Q: A proline on one of the target's strands sits amid a cluster of the binder's hydrophobic side chains. What are the two proteins?

A: The target is a YbjN domain-containing protein from Gleimia hominis, possibly just one domain of it, and the binder is a 68-residue minibinder. Every structure and binding outcome here comes from computation, not measurement.

Q: Here is the target sequence: MRNHQLFYPLDMNRLGQLLELCQIQIVAQQETAFDVVVDDMALNVGVSSDHVWMLIKSSFPVPSPGASFGGQPDDTLEDVEKALHLLTDATNEWNARCHYPNAYLARVGKQWVIRLDCAFYAEAGLTIEQFQLAFNTARSCIKQAMEELPELIPPA

The binder's first parent sequence is: MKIANKENAKKLLKAYKKLFKRLKKKFVRRAKKAGNKKEAKDVEKWYDKLLKEMDKNFFRLKFLDDFF

How do they fit together?

A: That proline is target P61. The binder's first helix runs from target V27 past D40 to P150, its second lies over P61 and P63, and its short third helix and tail approach V108, R115 and S59.

Q: What happens with K to Q at position 11 and F to L at position 68 of the binder?

A: The variant ranks worse. In the first helix, K11 hydrogen bonds to target Q25, which the shorter glutamine only grazes. At the tail, F68 rests against target N44 and S58, whereas leucine lies by D35. Either loss could be responsible.

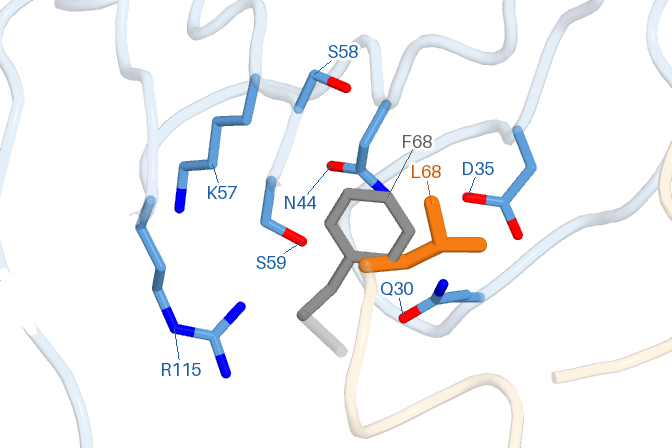
F to L at position 68 near target D35, N44 and S58, with the old side chain gray, the new one orange and target residues blue. Dashes in these pictures mark polar contacts in a single prediction; some don't hold up in repeat predictions, and the text doesn't count them.

Q: How about L to A at position 19, D to V at 66 and F to Y at 68?

A: Predicted binding is reduced. L19, in the first helix, lies against target M146, and alanine no longer reaches it. In the third helix, V66 still touches target V108 but lacks the backbone hydrogen bond to R115, which binder D65 picks up. Y68 adds a hydrogen bond to target D35. The lost hydrophobic contact at 19 is a plausible cause, though it isn't isolated.

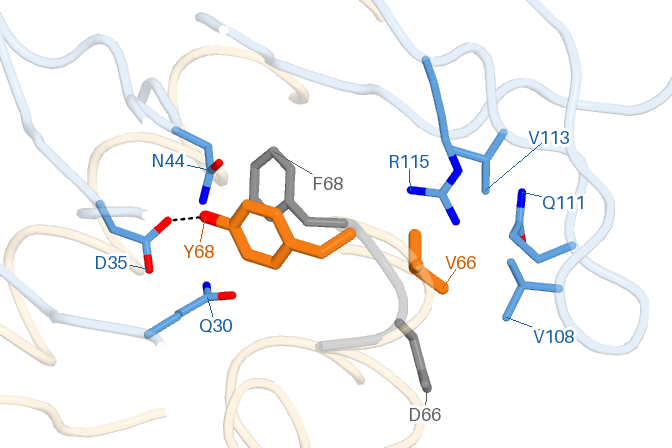
F to Y at position 68 and D to V at 66, with target D35, N44, V108 and R115.

Q: And L to K at position 19 with D to P at 66?

A: This ranks worse than the parent sequence. K19 keeps the contact with target M146 and hydrogen bonds to the backbone of S59, but brings a charge into hydrophobic surroundings. P66 leaves target V108 and R115 for N44 and S59, suggesting that proline, with its constrained backbone, repositions the tail.

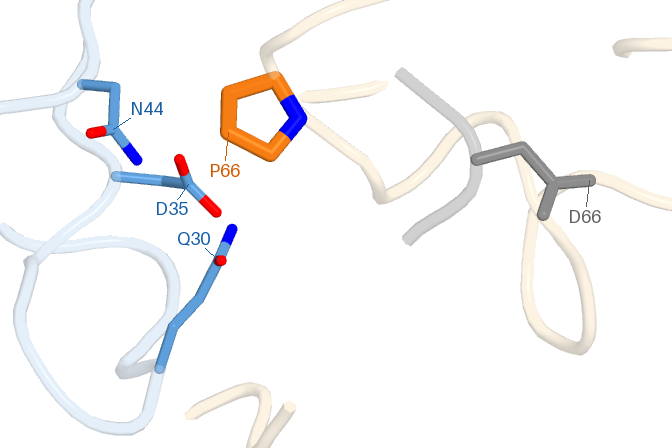
D to P at position 66 near target Q30, D35 and N44, with the old binder overlaid on the new pose.

Q: What of I to V at position 3, Y to F at 16 and K to R at 18?

A: Predicted binding is essentially unchanged, so the parent sequence stays. All are conservative mutations. V3, in the opening loop, settles against target A28. In the first helix, F16 touches target A42 as tyrosine does, and R18 preserves the salt bridge to D40, although binder K14 loses its own.

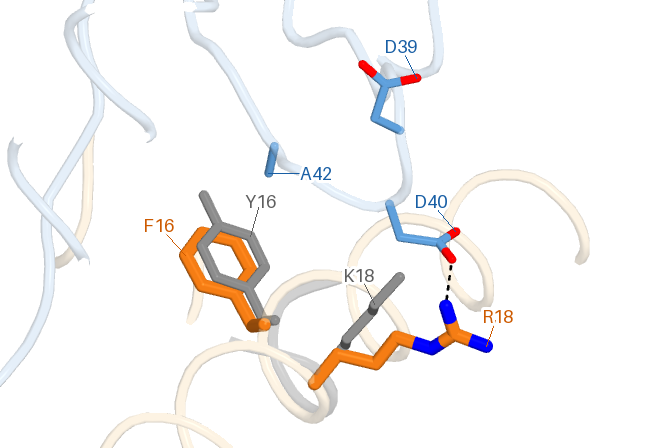
K to R at position 18 and Y to F at 16, beside target D39, D40 and A42.

Q: What does K to A at position 14 do alone?

A: It ranks about the same. The salt bridge from K14 to target D40 disappears, and neighbouring binder A15 slips away from D40 and M41. That bridge appears dispensable, perhaps because binder K18 also pairs with D40.

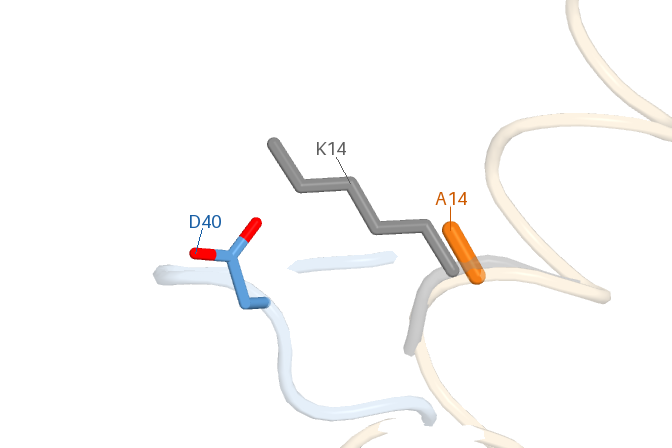
K to A at position 14, beside target D40.

Q: How does N to Y at position 8 fare with R to H at 30?

A: The pair ranks worse. Near the start of the first helix, Y8 keeps the contact with target V27 and adds Q25. Farther along, R30 hydrogen bonds to the backbone of target P150 and I153, while histidine retains only the I153 bond and touches P155. Arginine's reach and multiple donors may suit that backbone better, but the tyrosine could also contribute.

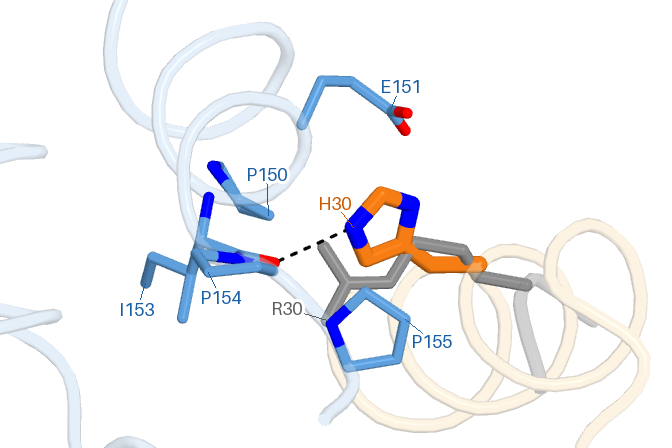
R to H at position 30, with target P150, I153 and P155.

Q: What follows from E to D at position 39 and F to I at 68?

A: Predicted binding is improved, and this becomes the parent sequence. D39, in the second helix, still touches target A156 but loses glutamate's hydrogen bond to its backbone. I68 gives up target N44 and S58 and just brushes S59. Those losses don't explain the gain, though adjustments elsewhere might: binder R30 now forms a salt bridge with target E151, and binder K38 meets F69.

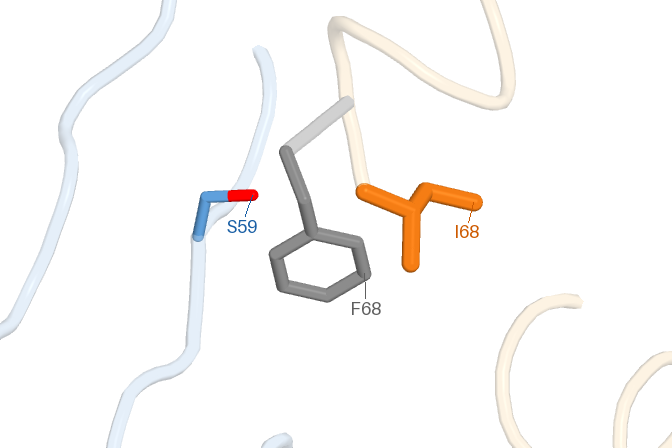
F to I at position 68 near target S59, with the old binder overlaid on the new pose.

Q: What about R to F at position 22, W to M at 46 and D to L at 66?

A: The variant ranks better, and all three mutations are carried forward. In this parent sequence, R22 of the first helix only skims target M146, whereas phenylalanine lies against E147. In the second helix, M46 gives up tryptophan's contact with target P61 and hydrogen bond to G71, keeps V62 and P63, and reaches Q111. L66 touches target V108 and Q111, while the backbone bond to R115 passes to binder D65. Nonpolar contact around V108 and Q111 may help, but no single mutation can be credited.

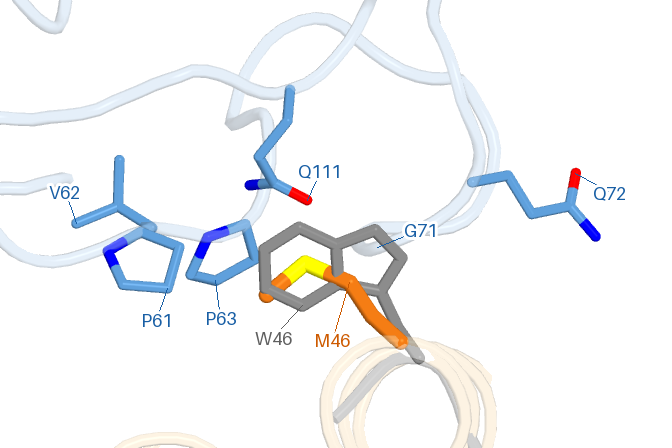
W to M at position 46, among target P61, V62, P63, G71 and Q111.

Q: And N to Y at position 36 with L to K at 50?

A: There is no real change in rank. In the loop after the first helix, Y36 trades a hydrogen bond to the backbone of target A156 for contact with P155 and A156. In the second helix, K50 still lies against target P61, probably through its hydrocarbon stem, and hydrogen bonds to Q111. Binder M46 loses Q111 and D65 loses its bond to R115, so gains and losses may cancel.

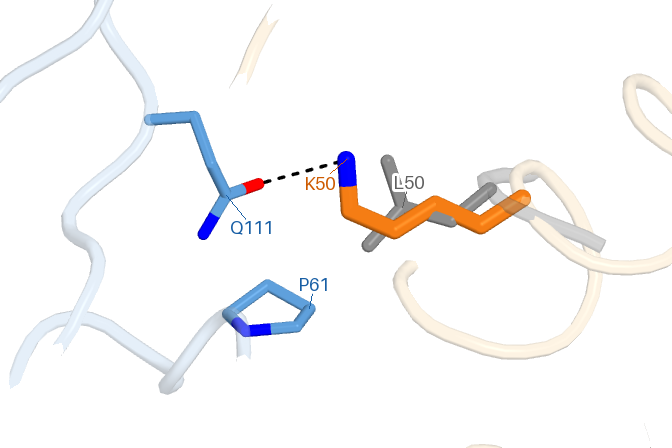
L to K at position 50, with target P61 and Q111.

Q: Suppose the first helix takes L to I at position 12, K to I at 14 and L to Y at 19?

A: Predicted binding is reduced. I12 extends its contacts from target V27 to D35, V37 and A42, while I14 abandons D40, a loss tolerated with alanine. Y19 keeps target M146, hydrogen bonds to its backbone and adds F60. However, binder A15 loses target V37 and M41, and N8 loses its bond to Q25, so the new shapes may nudge the helix out of place.

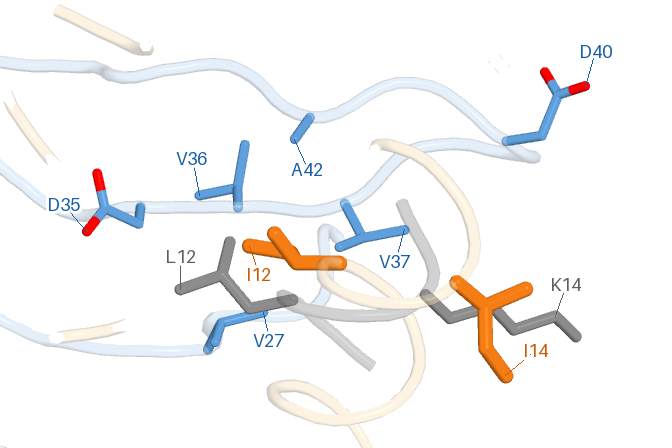
L to I at position 12 and K to I at 14, with target V27, V37, D40 and A42.

Q: What is the effect of K to L at position 26?

A: Predicted binding is about the same. From the first helix, K26 hydrogen bonds to the backbone of target E147, forms a salt bridge with E151 and touches P150. Leucine keeps only P150. The polar links may add little, since water competes for such groups.

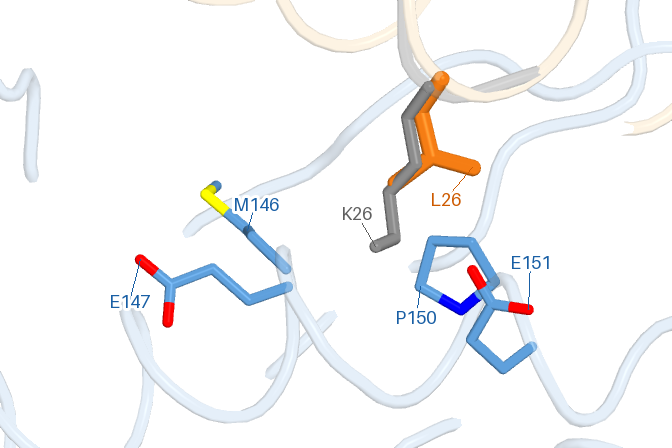
K to L at position 26, with target E147, P150 and E151.

Q: How about I to L at position 3 and D back to E at 39?

A: It ranks level with the parent sequence. L3 loosens the contact with target A28. E39 exchanges a hydrogen bond to the backbone of target G70 for one to A156, and touches P155. Either acid seems acceptable, which hints that I68 mattered more in their joint improvement, although the background now differs.

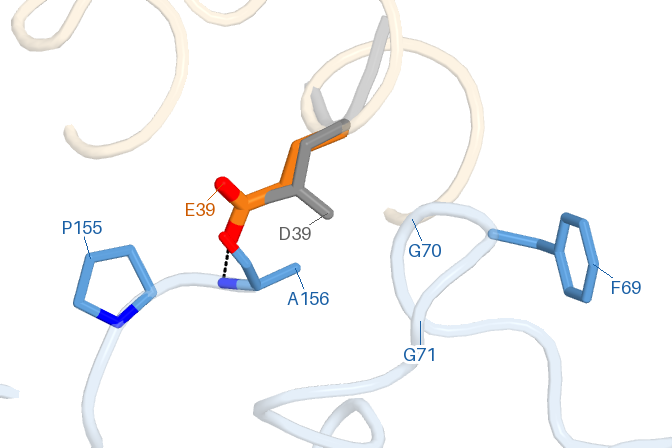
D to E at position 39, with target G70, P155 and A156.

Q: And L to M at position 66?

A: Predicted binding holds steady. Methionine touches target V108 and Q111 just as leucine does, so this patch seems to accept either nonpolar chain.

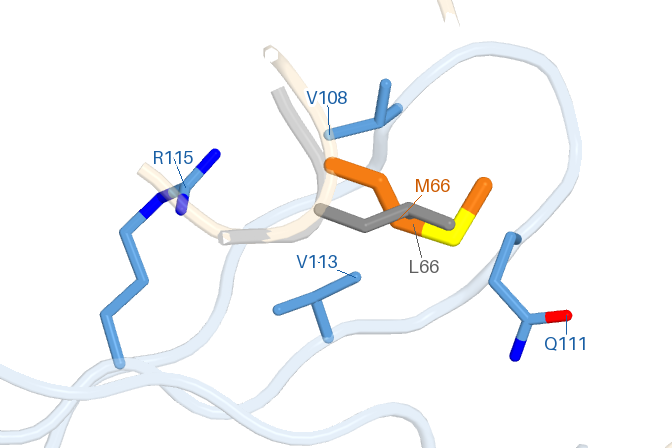
L to M at position 66, with target V108, Q111 and R115.

Q: What comes of Y to H at position 16 and D to E at 42?

A: The rank hardly moves. H16 keeps the contact with target A42, as phenylalanine does, so various rings appear to fit. In the second helix, either acid at 42 makes only glancing contact with the target loop around F69.

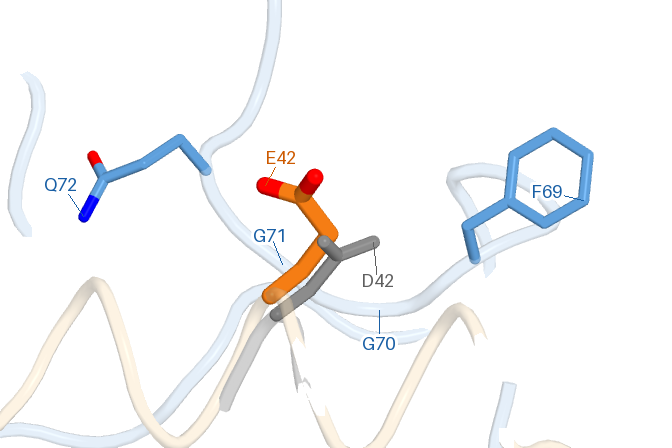
D to E at position 42, beside target F69, G70, G71 and Q72.

Q: What about R to W at position 30, V to L at 43 and D to M at 65?

A: This ranks far worse. The complex cannot be modelled reliably, so the new contacts are unknown. In the parent sequence, R30 bonds to target P150, E151 and I153, V43 of the second helix rests on P63, and D65 of the third meets V108 and R115. Tryptophan cannot reproduce arginine's polar network, and leucine might crowd P63, but the cause remains uncertain.

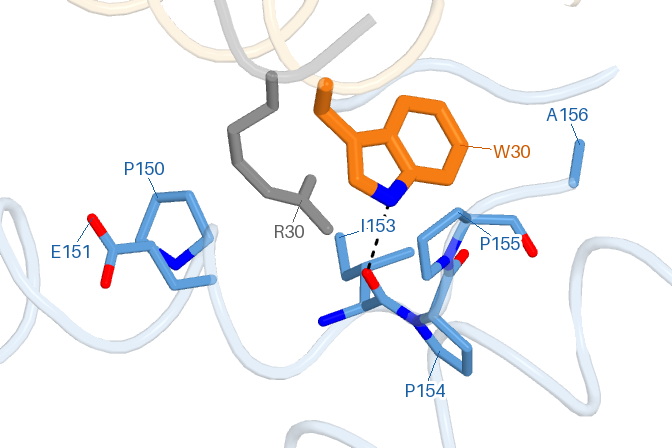
R to W at position 30, with target P150, E151, I153 and P155.

Q: How does D to R at position 65 fare alone?

A: Predicted binding is improved, making this the parent sequence. R65 keeps the backbone hydrogen bond to target R115 and loses the contact with V108. The gain belongs to this mutation, yet the contacts don't explain it. An effect on the helix or on longer-range electrostatics is possible.

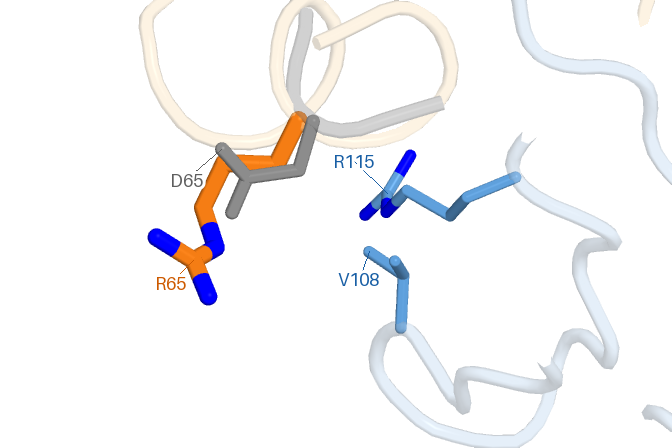
D to R at position 65, with target V108 and R115.

Q: And E to K at position 7 with K to I at 11?

A: The variant ranks worse. Neither residue at 7, early in the first helix, holds a contact with the target. I11 rests against target V27 and V37, which lysine here only grazes. Across the interface, however, binder R65 loses its bond to target R115 and L66 loses Q111. That may outweigh the local gain, though the link to these mutations is unclear.

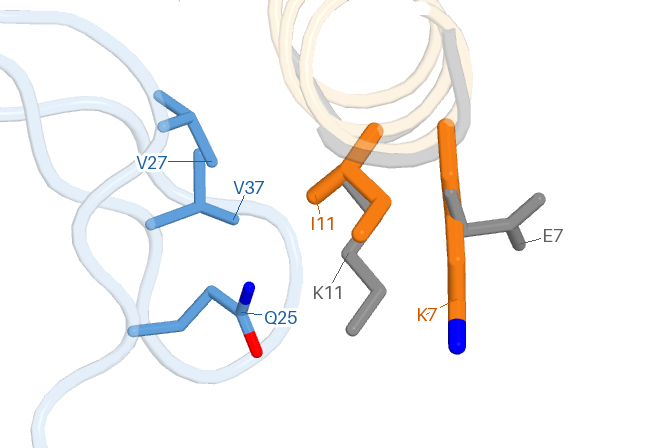
K to I at position 11 and E to K at 7, with target Q25, V27 and V37.

Q: Which design is best overall?

A: The variant that introduces R65, which also carries F22, D39, M46, L66 and I68. It ranks far better than the start, with a confidently predicted interface.

Its sequence is: MKIANKENAKKLLKAYKKLFKFLKKKFVRRAKKAGNKKDAKDVEKMYDKLLKEMDKNFFRLKFLRLFI

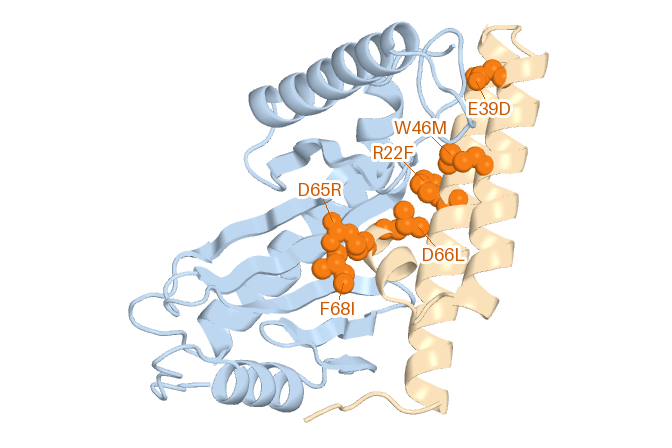
The final complex, with the target pale blue, the binder pale orange and side chains that differ from the start as orange spheres.

Q: What does this target want from a binder?

A: The predictions favor a nonpolar core, with binder F20, L23, F27, V43, M46 and Y47 covering target F60 to P63, and Y47 hydrogen bonding to the P61 backbone. Binder L12, A15 and L19 extend that surface over target V27, V37 and M146. Most of these positions are never varied, so their importance is inferred from contacts.

At the edges, the predictions favor arginine at binder 30 for target P150, E151 and I153, and leucine or methionine at 66 for V108 and Q111. Arginine is preferred to aspartate at 65, while F22 and I68 have support only in combination with other mutations. Positions 3, 14, 16, 26, 39 and 42 tolerate some change, and the salt bridges from 14 and 26 each look optional.

Replacing binder K11, L19 or R30, or putting proline at 66, is best avoided, bearing in mind that each such mutation appears only alongside others. Extra local contact alone is a poor guide, because it can come with losses elsewhere in the interface.